Sequence edits to a minibinder against a putative pre-16S rRNA nuclease

The target, a putative pre-16S rRNA nuclease from Flavobacteriales, had the sequence: MHSKTMWIGLDPGLRRTGLAESDAQGFMTFPVASLATADLARELTTRYGDGSSLHGVALGDPQRLDGGISHGAAARDVVAKVLAALWPEVTVHLVDERLTSKLAAQGAALLGRSKAVKKDKGQLDAAAASLILENFLMQKR

The starting design, a 64-residue minibinder, had the sequence: VSEVARRLKNPEEVREVQQRSRDTFLRALERLARGDDGDSEENERIAEEALRLWQEMYEAYRAL

The two are predicted to dock like this:
Amino acid sequence: MHSKTMWIGLDPGLRRTGLAESDAQGFMTFPVASLATADLARELTTRYGDGSSLHGVALGDPQRLDGGISHGAAARDVVAKVLAALWPEVTVHLVDERLTSKLAAQGAALLGRSKAVKKDKGQLDAAAASLILENFLMQKR
Amino acid sequence: VSEVARRLKNPEEVREVQQRSRDTFLRALERLARGDDGDSEENERIAEEALRLWQEMYEAYRAL
Repeated sequence: MHSKTMWIGLDPGLRRTGLAESDAQGFMTFPVASLATADLARELTTRYGDGSSLHGVALGDPQRLDGGISHGAAARDVVAKVLAALWPEVTVHLVDERLTSKLAAQGAALLGRSKAVKKDKGQLDAAAASLILENFLMQKR
Repeated sequence: VSEVARRLKNPEEVREVQQRSRDTFLRALERLARGDDGDSEENERIAEEALRLWQEMYEAYRAL
């Protein structure tokens, strides 16, 4: 029997999914990793087991921008299906990605021009997940 | 661990530094995306340092 130790946040992508964690009280959020979406079930199991230690998951939701079909909506659905299969008892909260969409657009614009973005693309993915989780936790306060 | 991280004494200070580092990183990215003149090397340096400090705050928090 385990107490809850954190929230996690996910920034869904078709190729990569950003991961962030909180402390047990939801006071701070931390960028953790960029995971290959194809390996997501394995990576999450390695880190969190059956998910019983998680308060919940904040999952980015890009559909709230314009209602059209997008790659972001497909990525969210892929990741949501993984979570439902992996952790059927863990609550998944959809979180508006409008702020993190700005970060993604800025990162994409810089890929050919910035050594920081090229070098640390995985850290950028994890940072976006941290913003998603922070936004969710700010709403719960 | 940086000199900034070593001076932090409580969770509120760690959170404040993390938030400032995040904001600095985002501002540097915005400047790089706009292509504001010849300051790109300085803004890249600022972005790298800010991101590193943002991520370092996890370890600083755990050290408390």

The site combined a largely nonpolar helical surface of the target, including L103, L110, L124, A127 and L131, with a loop and strand carrying F27, M28 and F30. Polar residues such as D23, S114, Q123 and E134 also took part. The binder engaged this site with its second and third helices. All structures and outcomes described here were computed, and none rests on a measurement of binding.

The first variant carried F25Y, in helix 2, where the phenylalanine had rested against target L103 and L124. Predicted affinity after F25Y stood far above that of the starting design, and the variant became the running best. The pose shifted, and Y25 now met target A127. Binder Q18, L26 and L29 gained contacts with target F30, L131 and A104, respectively, while binder P11, V14 and R22 lost contacts. The new hydroxyl showed no hydrogen bond to the target, so the benefit may have come from reseating the whole interface.

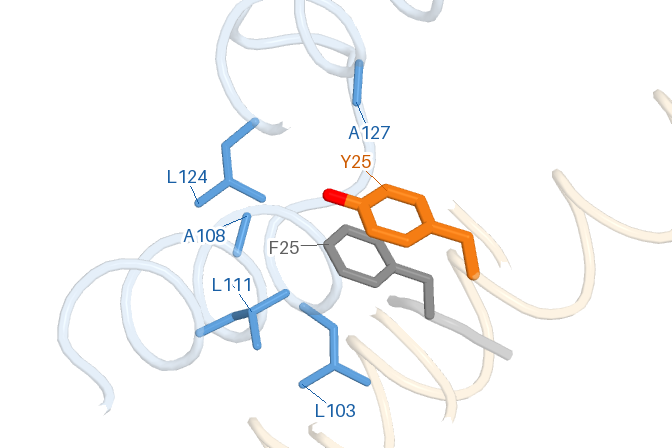
F25Y near target L103, L124 and A127, with the old side chain gray, the new one orange and target residues blue. These views use one predicted model apiece and draw its polar contacts as dashes; the text goes by what most predictions agree on, which may be fewer bonds.

Q18E/Y58S/Y61F altered residues that all touched target F30. Q18, in helix 2, also hydrogen-bonded to the backbone of target T29. In helix 3, Y58 hydrogen-bonded to target E21 and touched V32, while Y61 lay against target D23 and M28. Taken together, the edits appeared to disfavor predicted binding strongly. No reliable pose emerged. Serine removed an aromatic ring and glutamate could not donate a hydrogen bond as the amide could, but neither effect was isolated.

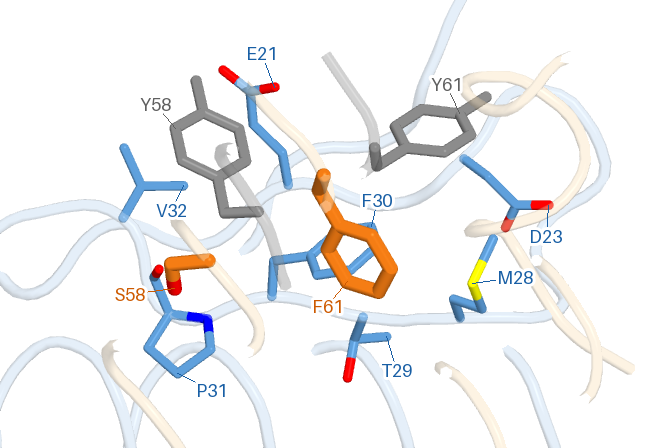
Y58S and Y61F laid onto the earlier pose, near target E21, D23, M28 and F30.

R52Q replaced a helix 3 arginine that had no stable contact with the target. The edit appeared to impair modelled binding severely, and the binder could not be placed with confidence. The contacts did not explain this. The arginine may have supported the binder's own helix or its charge balance.

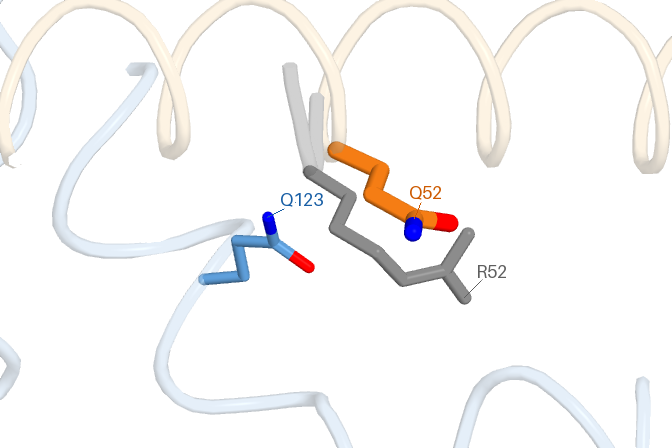
R52Q, with target Q123.

In R22K/E44W/W54N, R22 of helix 2 had formed a salt bridge with target E134. In helix 3, E44 had touched target L111 and hydrogen-bonded to S114, and W54 had lain against target P31, S130 and L131 while bonding to the T29 backbone. Per the model, binding moved sharply downward from the running best, with no dependable pose. Lysine kept the positive charge, so the bulk added at 44 or the indole lost at 54 seemed likelier causes.

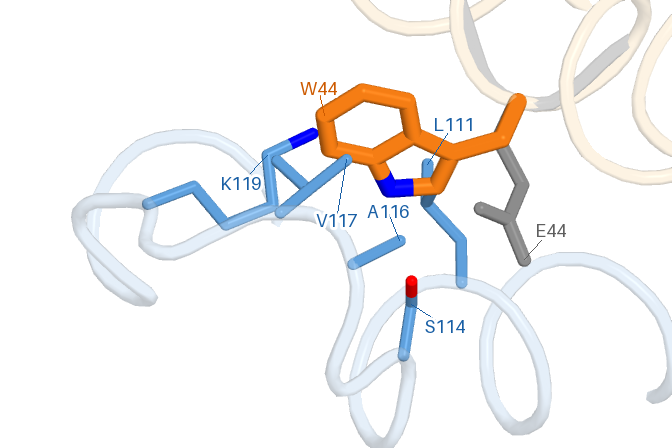
E44W laid onto the earlier pose, near target L111, S114, A116 and V117.

L26F/E48K/Y61D changed the helix 2 leucine touching target L131, the helix 3 glutamate touching target V117, and the tyrosine beside target D23, M28 and F30. Computed affinity stood far below that of the running best, and the complex was left uncertain. Aspartate at 61 would trade an aromatic surface for a negative charge near target D23, and phenylalanine might crowd L131, although either explanation was only an inference.

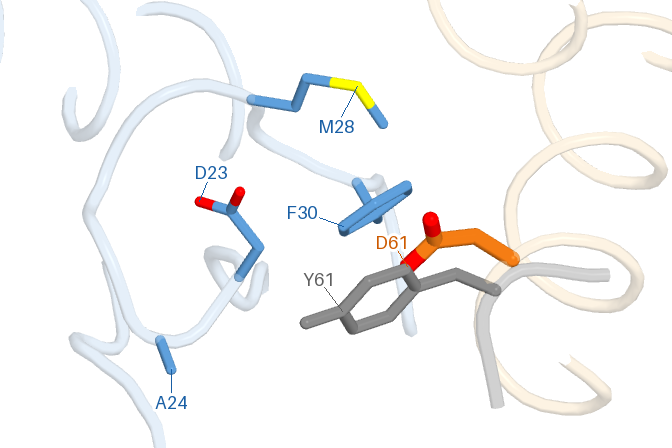
Y61D, with target D23, A24, M28 and F30.

Y25F/E44D/Q55N reverted the tyrosine on target A127 and shortened both E44, at target L111 and S114, and Q55, a helix 3 residue that touched target P31 and hydrogen-bonded to Q123. As a set, these edits appeared to weigh heavily against binding in the prediction, which gave no trustworthy pose. Undoing F25Y was a plausible contributor, but the shorter side chains could also have mattered.

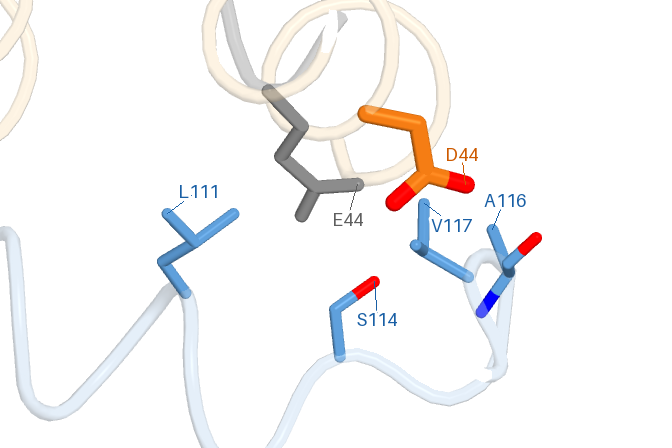
E44D laid onto the earlier pose, near target L111, S114, A116 and V117.

E44N changed only the glutamate that lay against target L111 and S114 and hydrogen-bonded to the latter. It appeared to weaken predicted binding greatly. N44 kept a hydrogen bond to S114 but no longer reached L111. The pose shifted, separating binder Q18, Y25 and L29 from target F30, A127 and A108, respectively. The hydrogen bond alone was evidently insufficient, and the length or charge of glutamate probably helped to seat the binder.

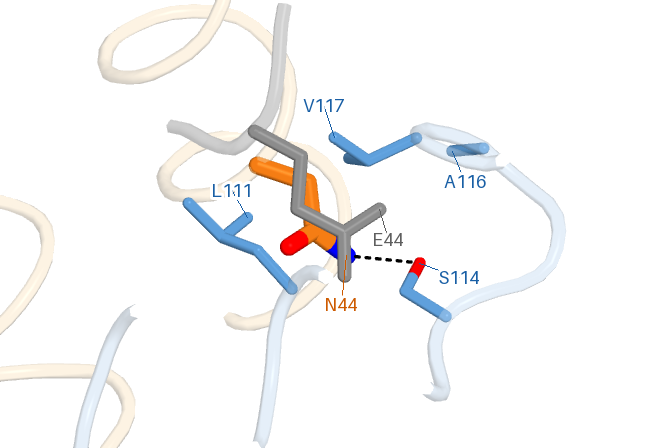
E44N, with target L111, S114, A116 and V117.

P11L/L29A/Q55N involved a helix 2 proline that only grazed target M28, a leucine in the same helix lying across target A104, G107, A108 and L111, and the glutamine bonded to target Q123. Modelled binding fell steeply relative to the running best. No convincing pose was found, so the loss could not be assigned among the altered backbone at 11 and the shortened side chains at 29 and 55.

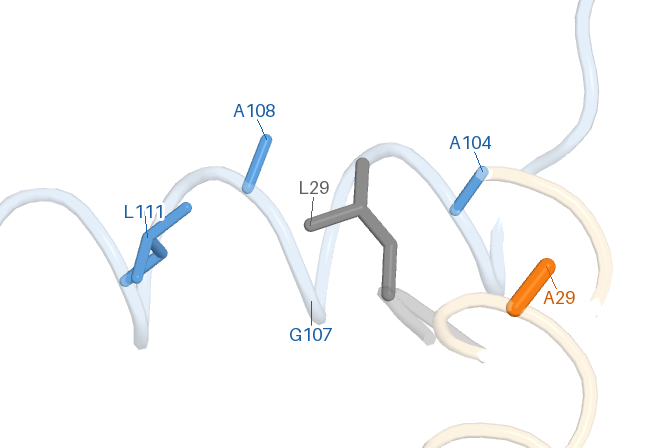
L29A laid onto the earlier pose, near target A104, G107, A108 and L111.

A33E/W54I/Y58M replaced a helix 2 alanine touching target L103 and Q106, along with the tryptophan and tyrosine bonded to target T29 and E21. Expected affinity stood well below that of the running best, and the binder had no settled position. Isoleucine and methionine remained hydrophobic but offered neither flat rings nor hydrogen-bond donors, which may have mattered along the target strand. The new charge near L103 was another possible cause.

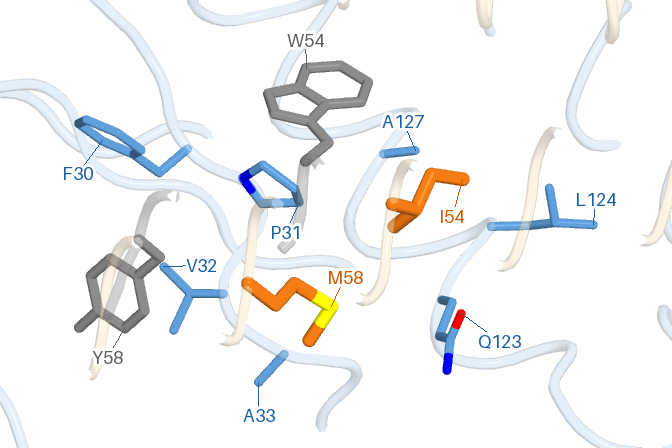
W54I and Y58M, with target F30, P31, V32, Q123 and A127.

R15M/Q18N/L51R changed R15 of helix 2, which lay on target F27 and M28 near the like charge of R141, and Q18, the partner of the target T29 backbone. It also changed L51 of helix 3, which sat against target Q123, L124 and A127. In combination, the edits appeared highly unfavorable to computed binding, leaving the pose unresolved. Any relief of repulsion at 15 may have been outweighed by a shorter amide at 18 or a charge on the mostly nonpolar patch under 51.

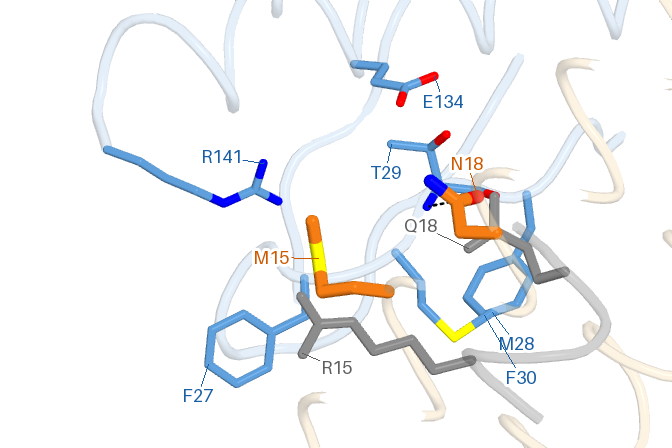
Q18N and R15M, with target F27, M28, T29, F30 and R141.

P11A/A33N/E44D altered the proline at the fringe of target M28, the alanine at target L103 and Q106, and the glutamate at target L111 and S114. These edits appeared to impair predicted binding substantially. In a shifted pose, A11 touched target F27, N33 made a backbone hydrogen bond with target R113, and D44 bonded to target S114 and the backbone of K115 and A116. However, position 44 lost target L111, binder Q18 lost F30, and binder L29 moved from A104 and G107 toward L110. As with E44N, polar bonds apparently could not compensate for displaced packing, though E44D was not isolated.

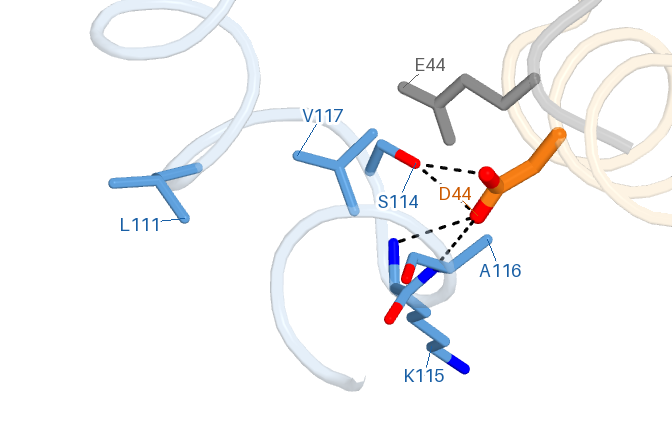
E44D, with target L111, S114, K115, A116 and V117.

Q55S/E59I/A60V lay wholly in helix 3. Q55 had touched target P31 and hydrogen-bonded to Q123, whereas E59 and A60 had no lasting target contact. Per the model, binding moved upward, and this variant became the running best. S55 only brushed P31 and Q123, and I59 and V60 stayed clear of the target. Binder A47 and E48 gained contacts with target L111 and A116, while the bond from binder E44 to target S114 disappeared. A small residue at 55 may have let the helix settle closer, but the credit belonged to the edits as a group.

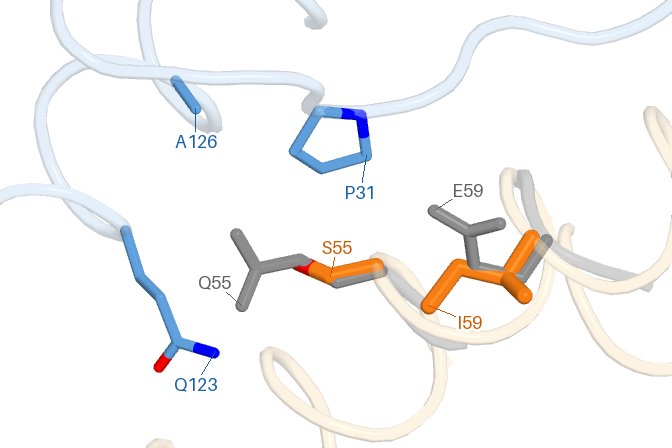
Q55S and E59I, with target P31, Q123 and A126.

R15P/L29K/Y61W replaced the arginine on target F27 and M28, the leucine spanning target A104 to L111, and the tyrosine at target D23, M28 and F30. Predicted affinity stood far beneath that of the new running best, without a credible pose. Proline could have broken helix 2, lysine brought charge to a nonpolar surface, and tryptophan may have been too large.

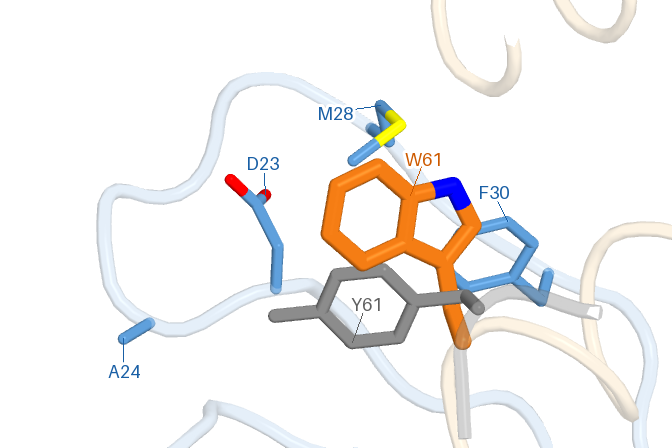
Y61W laid onto the earlier pose, near target D23, A24, M28 and F30.

L29A was then made singly, trimming the leucine that covered target A104, G107, A108 and L111. Taken on its own, it appeared roughly neutral for modelled binding and was not carried forward. A29 retained only G107. Binder Y25 gained target L124, and binder E44 and E48 formed hydrogen bonds to target S114 and the K118 backbone, although contacts with target A116 and A127 were lost. These adjustments may have offset the missing leucine, which was less essential than its broad footprint suggested.

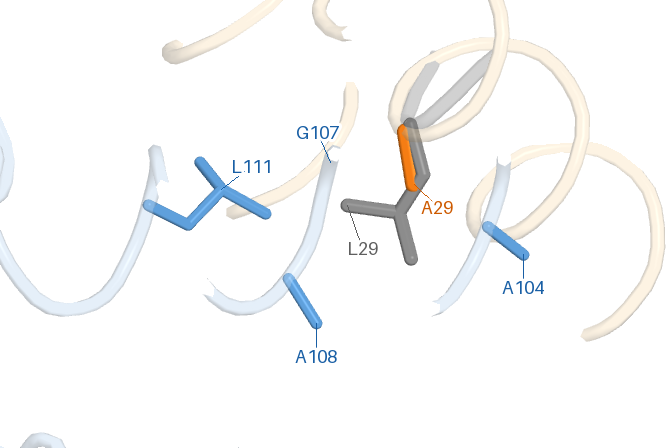
L29A, with target A104, G107, A108 and L111.

P11L alone changed a proline that now had no persistent target contact. It appeared to have essentially no effect on predicted binding, and the running best was kept. L11 merely skimmed target M28, consistent with a peripheral position. This cast suspicion on Q55N in the earlier P11L/L29A/Q55N variant, although the background had since changed and the edits might have interacted.

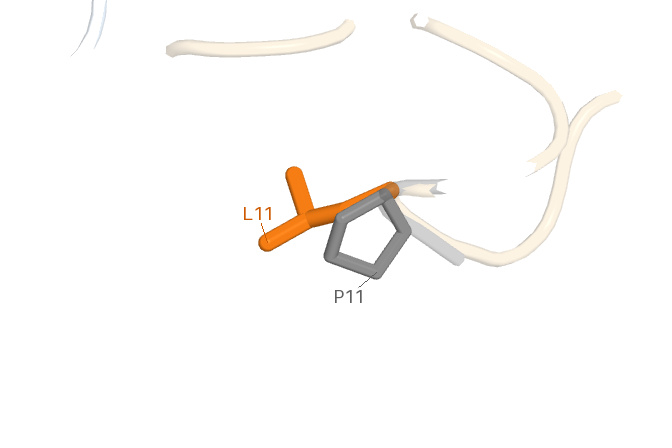
P11L, with no target residue close enough to be drawn.

V14F/Y58F/I59E enlarged a helix 2 valine touching target F30, removed the hydroxyl from the tyrosine bonded to target E21, and restored glutamate at the noncontacting position 59. Computed binding moved far downward, and no pose could be trusted. Crowding at F30 and loss of the E21 bond were both plausible reasons, as was the partial reversal of Q55S/E59I/A60V.

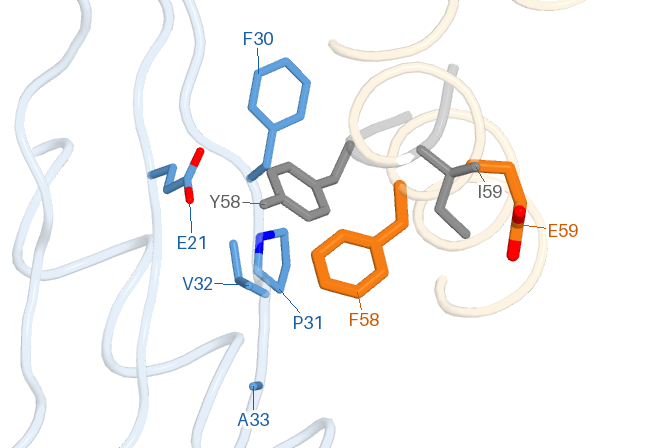
Y58F and I59E laid onto the earlier pose, near target E21, F30, P31 and V32.

L26V shortened the leucine resting on target L131. Predicted affinity stood about level with that of the running best, which was retained. V26 still touched L131, and binder R22 came to lie against target L131 and E134, while binder A47 lost target L111. A smaller aliphatic side chain seemed sufficient here.

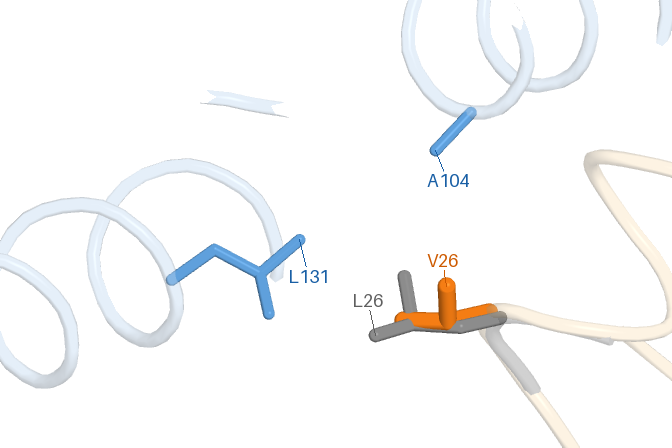
L26V, with target A104 and L131.

E48K reversed the charge of a residue touching target A116 and V117. By itself it appeared about neutral for computed binding and was not adopted. K48 kept the V117 contact and hydrogen-bonded to the A116 backbone. Both side chains offer an aliphatic stem, which probably mattered more than charge. L26F and Y61D thus became the likelier sources of the loss in L26F/E48K/Y61D.

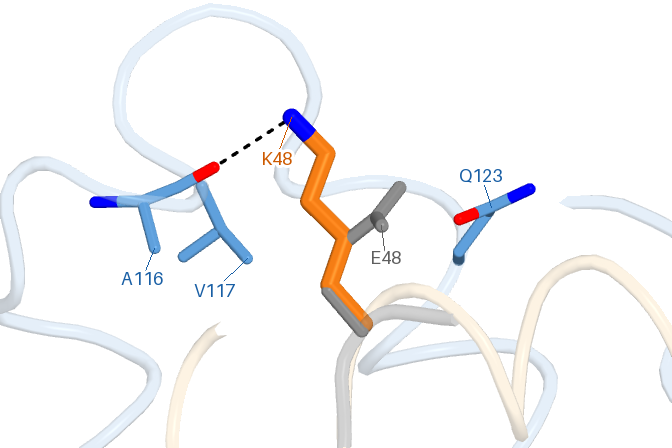
E48K, with target A116, V117 and Q123.

The best design overall carried F25Y/Q55S/E59I/A60V. It had a confidently modelled interface and was predicted to bind far better than the starting design.

Its sequence was: VSEVARRLKNPEEVREVQQRSRDTYLRALERLARGDDGDSEENERIAEEALRLWSEMYIVYRAL

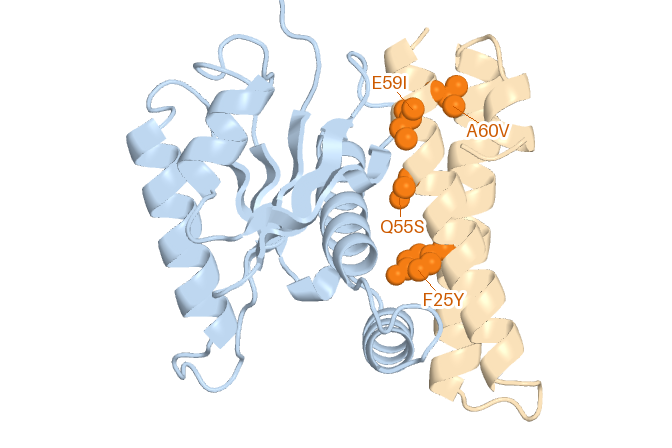
The whole final complex, with the target pale blue, the binder pale orange and side chains that differ from the start as orange spheres.

The predictions favored a binder that spanned both the target's helical surface and its strand around F30. Single edits gave the firmest support to tyrosine at binder position 25, against target A127, to glutamate at 44, long enough to reach target L111, and, without an evident contact, to arginine at 52. Serine at 55 with isoleucine at 59 and valine at 60 was favored as a set.

The modelled interface also rested on the binder's aromatic W54, Y58 and Y61 around target F30 and P31, with hydrogen bonds from binder Q18 and W54 to the T29 backbone and from Y58 to E21. Binder R15 covered target F27 and M28, R22 paired with target E134, and L51 supplied a nonpolar side chain at target L124 and A127. Every variant altering these residues fared much worse, but always with other edits present, so their individual importance remained uncertain.

The models tolerated leucine at binder position 11, smaller aliphatic residues at 26 and 29, and either charge at 48. They argued against shortening E44 and, more tentatively, against placing charge at 29 or 51, introducing proline within helix 2, or giving up nonpolar packing for additional hydrogen bonds.